How does a small helical protein grip a surface where oily side chains lie right beside charged ones? Covering nonpolar groups is generally favorable, but a charge that loses its water needs a partner. That is the problem posed by this site on a response regulator receiver domain-containing protein from Neisseriales.

Target sequence: MSKQVLIVDDSRVSRMLARAYLEESRPDWQFFEASCGEDAIALVQKEAIELVTLDVNMPGMSGLAAGEQILRLRPKAQVVVLSANVQSSVRQRAESLGMQFLQKPITESTIARLLELVEGT

Starting minibinder, 69 residues: SDEEEEDEEGGLTPEERRRRRREKLEEIERALAVAERFYIRAVRNGASREEIIKILRFYIDALIEFAAA

The two are predicted to dock like this:
């Protein structure tokens, strides 16, 4: 079924890659983009966002802080954080806050893993 | 000398800055490869002019990021 998806990353290339792979796999999904946590939160207040992908390292508000606030606003939303950081503490922190975690780089296999997480198989 | 003050990018060490730049360049290379693959597939499948233009804009955007990196 179609989903409303928000892609949050300060890197335009990262958003381009994630969107391109997701559109290829789920052409009927709707995509929104934000370049910072503050803009992501504003979008979640306006749109019925069901899935959020969040880069952990962003200027200003971190992806973990943004994700936590998004879940307060949309408890039924799924939040998946993406991090190039290999430290297990980042994964453990994300999961303790109710988010799922995937490691960068953004590749075809990363997006396949994302789809498995959010579609339940 | 490598002992320079913490740089303006929020106190990243020189090693961290080099790693972030390398990671960004690798990501751009992946985007260029994705654009190439999408273009070849689109041509093979007889995609519309609009779809081809969209793929080319994606490719150009990746090149702009490369030039800025």
């Amino acid at each position: 079924m179609s989903k409303q998806v928000l892609i949050v990353d300060d890197s335009r290339v990262s958003r381009m890659l994630a969107r391109a792979y997701l559109e290829e796999s789920r052409p009927d999904w709707q995509f929104f983009e934000a370049s910072c946590g503050e803009d992501a939160i504003a979008l979640v207040q306006k749109e019925a966002i069901e899935l959020v992908t969040l880069d952990v390292n962003m200027p200003g508000m971190s992806g973990l802080a943004a994700g936590e606030q998004i879940l307060r606003l949309r408890p039924k939303a799924q939040v998946v954080v993406l991090s190039a950081n290999v430290q297990s503490s980042v994964r453990q922190r994300a999961e303790s806050l109710g988010m799922q975690f995937l490691q960068k780089p953004i590749t075809e296999s990363t997006i396949a893993r994302l789809l498995e997480l959010v579609e339940g198989t | 000398s490598d002992e320079e003050e913490e740089d303006e990018e929020g106190g990243l060490t020189p090693e961290e800055r080099r790693r972030r730049r390398r990671e960004k360049l690798e990501e751009i290379e992946r985007a260029l490869a994705v654009a190439e693959r999408f273009y070849i597939r689109a041509v093979r499948n007889g995609a519309s002019r609009e779809e081809i233009i969209k793929i080319l804009r994606f490719y150009i955007d990746a090149l702009i990021e490369f030039a800025a990196a």

The binder's helices 2 and 3 face a target helix bearing V13, M16, L17, A20 and Y21, flanked by R12 and E24, with E108 nearby. All structures and effects on binding here are computed, not measured. Each variant is compared with its parent, the best design so far, and mutations carry forward only where stated.

What does E23L do in the binder's helix 2? Computed binding stays about the same. The glutamate has no steady partner, and the leucine only grazes target A84, so it probably buries little surface.

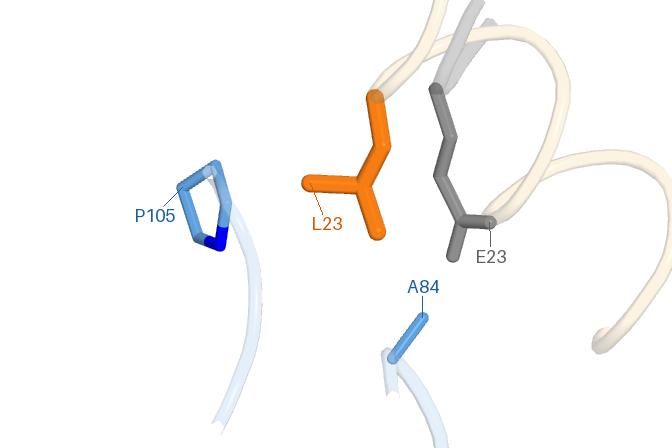
E23L near target A84 and P105, with the old side chain gray, the new one orange and target residues blue. Each close-up shows one of several predicted models, with close polar atoms joined by dashes; a bond that most other predictions lack is treated as absent in the text.

How does E27Q/R30Y/F58W fare? There is little change in computed binding. Binder Q27 keeps target L17 but loses V13 and the hydrogen bond to S14. Y30 trades a hydrogen bond to the target's I106 backbone for bonds to Y21 and the E108 backbone, while W58 covers target M16 and A20 as phenylalanine does. Binder R37 loses its salt bridges, so gains and losses may cancel.

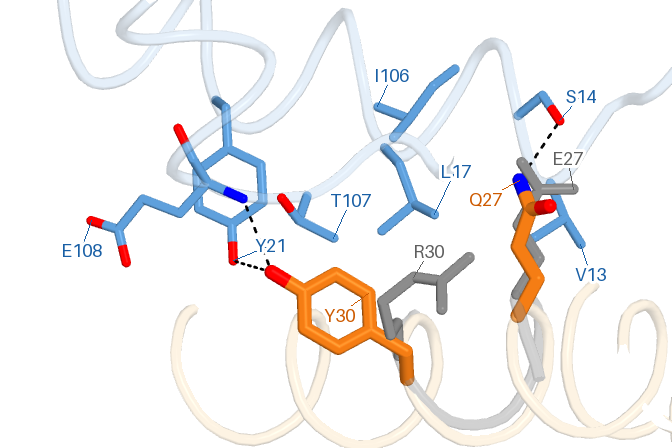
R30Y and E27Q with target V13, S14, L17, Y21, I106, T107 and E108.

What happens with A31L? Computed binding goes up sharply, and this variant becomes the parent. Alanine in this helix 2 position reaches only target L17, whereas leucine spans M16 and L17. The larger nonpolar side chain probably fills space against the oily face of the target helix.

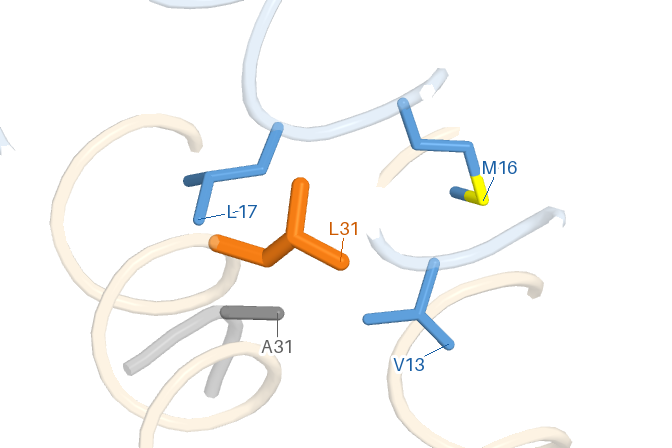
A31L with target V13, M16 and L17.

What follows from V34F/A62I? Computed binding goes up, and both mutations are kept. Binder V34 rests on target A20 and Y21, and phenylalanine extends that contact to E24, while binder F38 loses its hold on A20 and E24. Position 62 only brushes target M16 before and after. The new ring seems the likelier contributor, but neither mutation is tested alone.

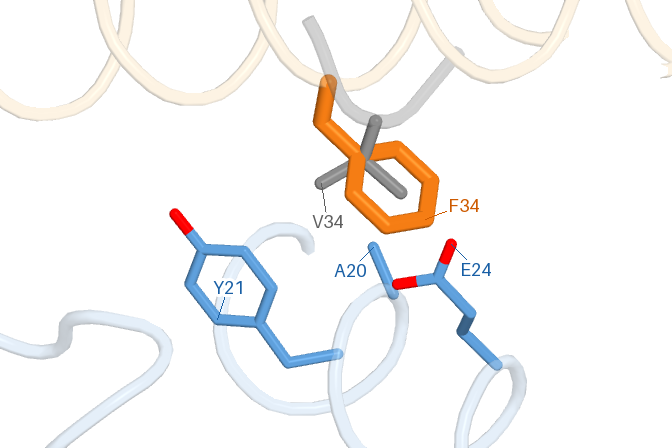
V34F with target A20, Y21 and E24.

Does E15L/E23Q/Y59R make a difference? Computed binding is essentially unchanged. None of these binder positions touches the target steadily in either form, though binder R30 loses its hydrogen bond to the target's I106 backbone.

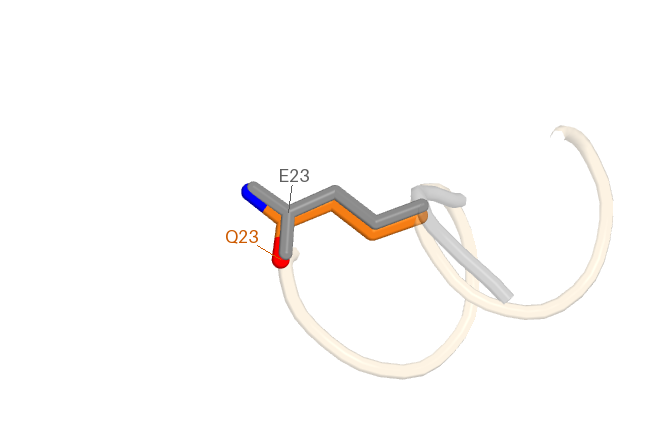
E23Q, with no target residue close enough to draw.

What about E50A, in helix 3? Computed binding holds level. Neither side chain has a lasting target contact, so this charge appears to matter little to the interface.

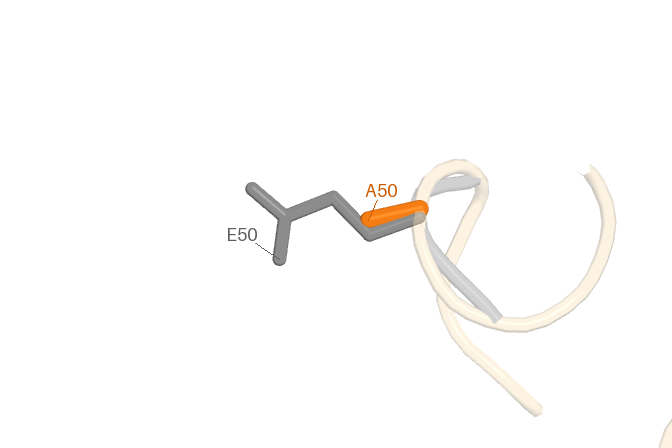
E50A, with no target residue in drawing range.

Where does A35V/F38K/F66L lead? Computed binding goes up, and all three mutations pass into the parent. None of these positions, in helices 2 and 3, touches the target steadily before or after, so the contacts do not explain the gain.

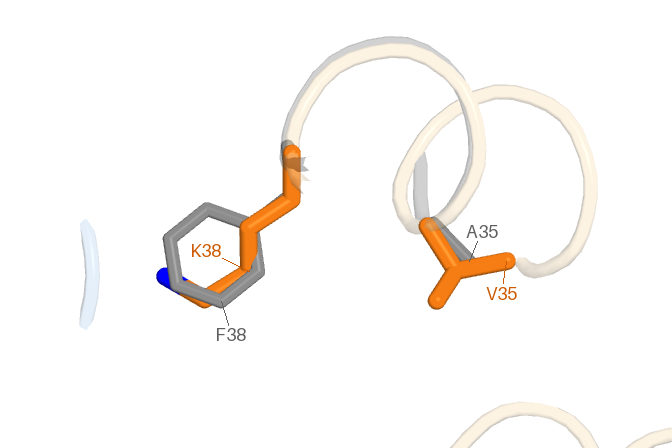
A35V and F38K, with no target residue near enough to show.

What is the effect of S1N/E29P/R41E? Computed binding goes down. Binder R41 forms a salt bridge with target E24, and glutamate replaces that pairing with neighboring negative charges. Positions 1 and 29 have no steady target contact, but proline lacks a backbone hydrogen bond donor and may distort helix 2. This variant cannot separate those effects.

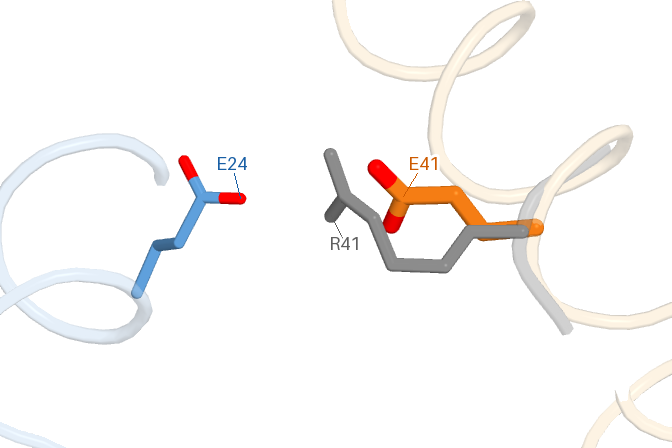
R41E beside target E24.

And R41E/S48P? Computed binding stays about where it is. Binder E41 again sits near target E24, but binder K38 now makes a salt bridge there, and P48 lies in a loop with no steady target contact. The charge reversal is thus tolerable here, perhaps because lysine compensates, and the previous loss may owe something to the helical proline.

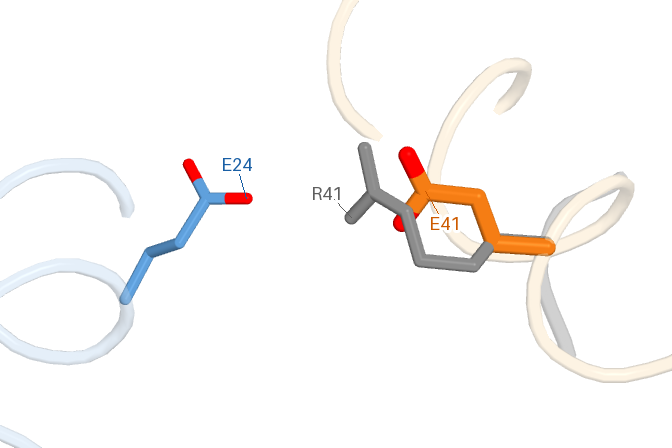
R41E and the target's E24.

How does the design respond to E23F/I28F? Its computed binding goes down. Binder position 23, previously without a partner, now lies against target A84, K104 and P105, and position 28 stays on V13. However, the salt bridges from binder R37 to target E108 and from binder D61 to target R12 disappear, as does binder E65's contact with V13. The rings may gain local packing at the expense of the wider fit.

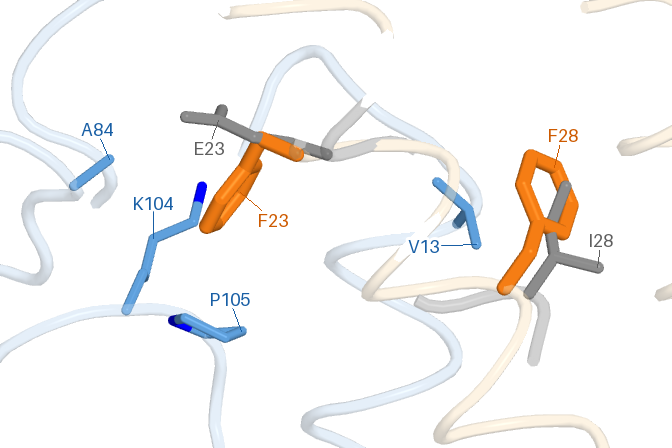
E23F and I28F with target V13, A84, K104 and P105.

What comes of K24A? Computed binding hardly moves. The binder's lysine leans on target V13 and alanine scarcely reaches it, which suggests that this contact is dispensable.

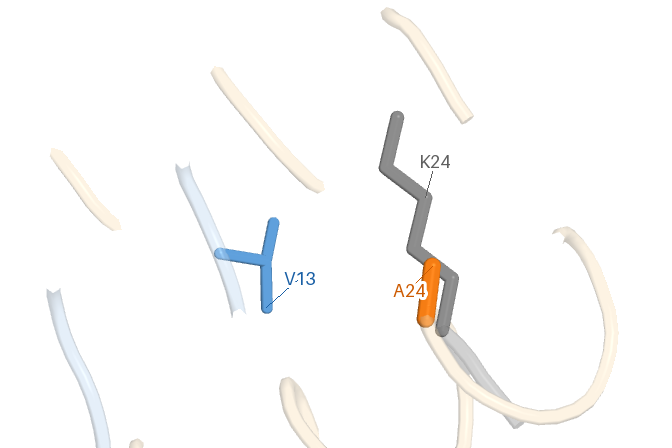
K24A beside target V13.

How does F34Y/F58V compare with the parent? Computed binding goes down steeply. Binder Y34 keeps target A20 and E24 and adds a hydrogen bond to the A20 backbone, but loses Y21. In helix 3, F58 covers target M16 and A20, whereas valine only skims M16. Lost nonpolar packing is a plausible cause, at either position or both.

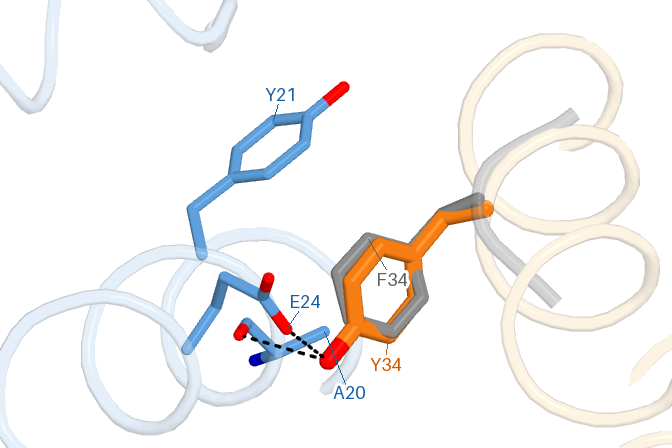
F34Y with target A20, Y21 and E24.

What does L31M change? Computed binding goes down. Methionine keeps target M16 and L17 and adds V13, but binder R30 comes off L17, F58 comes off M16, and D61 loses its salt bridge with target R12. Despite some new contacts elsewhere, the long, flexible chain seems to seat its neighbors less well than branched leucine does.

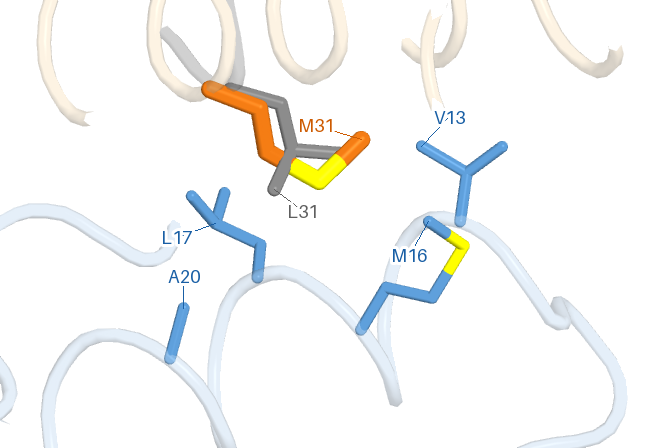
L31M with target V13, M16, L17 and A20.

What results from E27F/R37D? Computed binding goes down by a wide margin. Binder F27 lies on target V13, S14 and L17 but cannot make glutamate's hydrogen bond to S14. Aspartate at 37, shorter than arginine and opposite in charge, gives up the salt bridge with target E108. Either lost polar pairing could contribute.

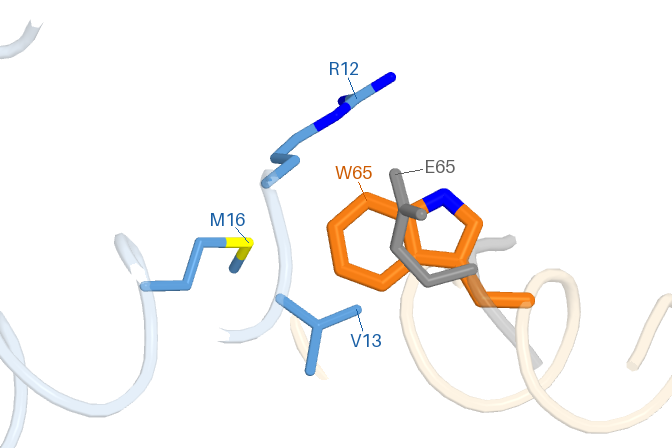
E27F with target S11, V13, S14, L17, K104, P105 and I106.

What does R20K/L31F/I62V bring? Computed binding goes far down. Binder R20 only grazes target D10, while lysine makes salt bridges with D10 and D55 and a hydrogen bond to the N57 backbone, though it also approaches the positive K104. Binder F31 still meets target M16 and L17, and position 62 still just brushes M16. The binder shifts on the target, and its R30 leaves L17 and T107. The ring at 31 may be too bulky, but its effect is not isolated.

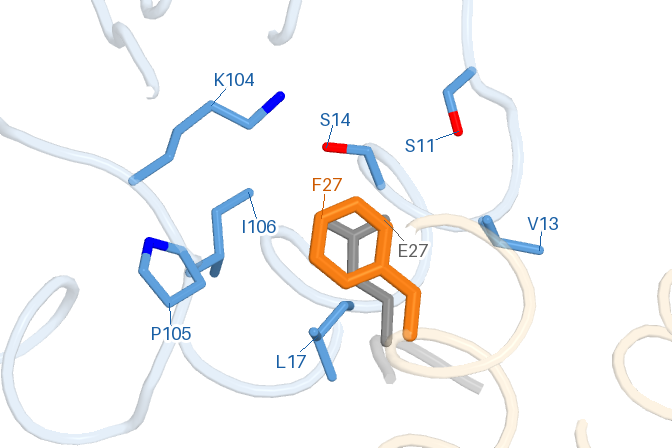

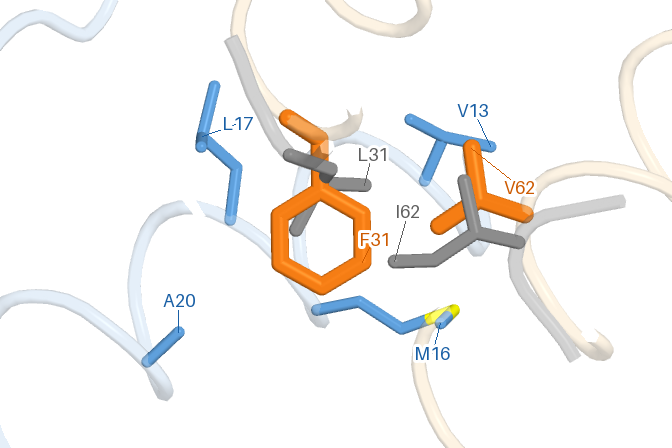

The best design overall carries A31L/V34F/A35V/F38K/A62I/F66L. Its computed binding is far above that of the start, and its interface is predicted with confidence.

Final sequence: SDEEEEDEEGGLTPEERRRRRREKLEEIERLLAFVERKYIRAVRNGASREEIIKILRFYIDILIELAAA

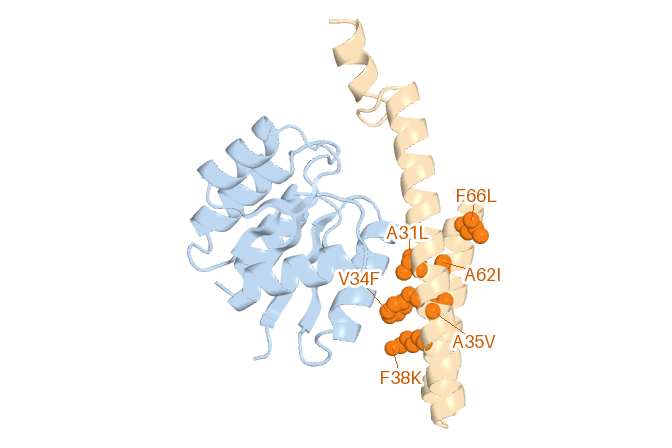
The final complex, with the target pale blue, the binder pale orange and side chains that differ from the start as orange spheres.

The predictions favor a closely fitted nonpolar center with polar partners around it. The clearest preference is leucine at binder position 31, against target M16 and L17: it outperforms alanine and methionine, and the variant with phenylalanine fares poorly. Phenylalanine at 34 appears to suit target A20 and Y21. Position 58 seems to need a large aromatic side chain over target M16 and A20, although the evidence at both positions comes from combined mutations.

Around that center, the favored design pairs binder E27 with target S14, R30 with the target's I106 backbone, R37 with target E108, and D61 and E65 with target R12. Binder R41 pairs with target E24 but appears replaceable when K38 steps in. The predictions argue against smaller side chains at 58, proline within helix 2, and added aromatic bulk that comes at the cost of these polar pairings.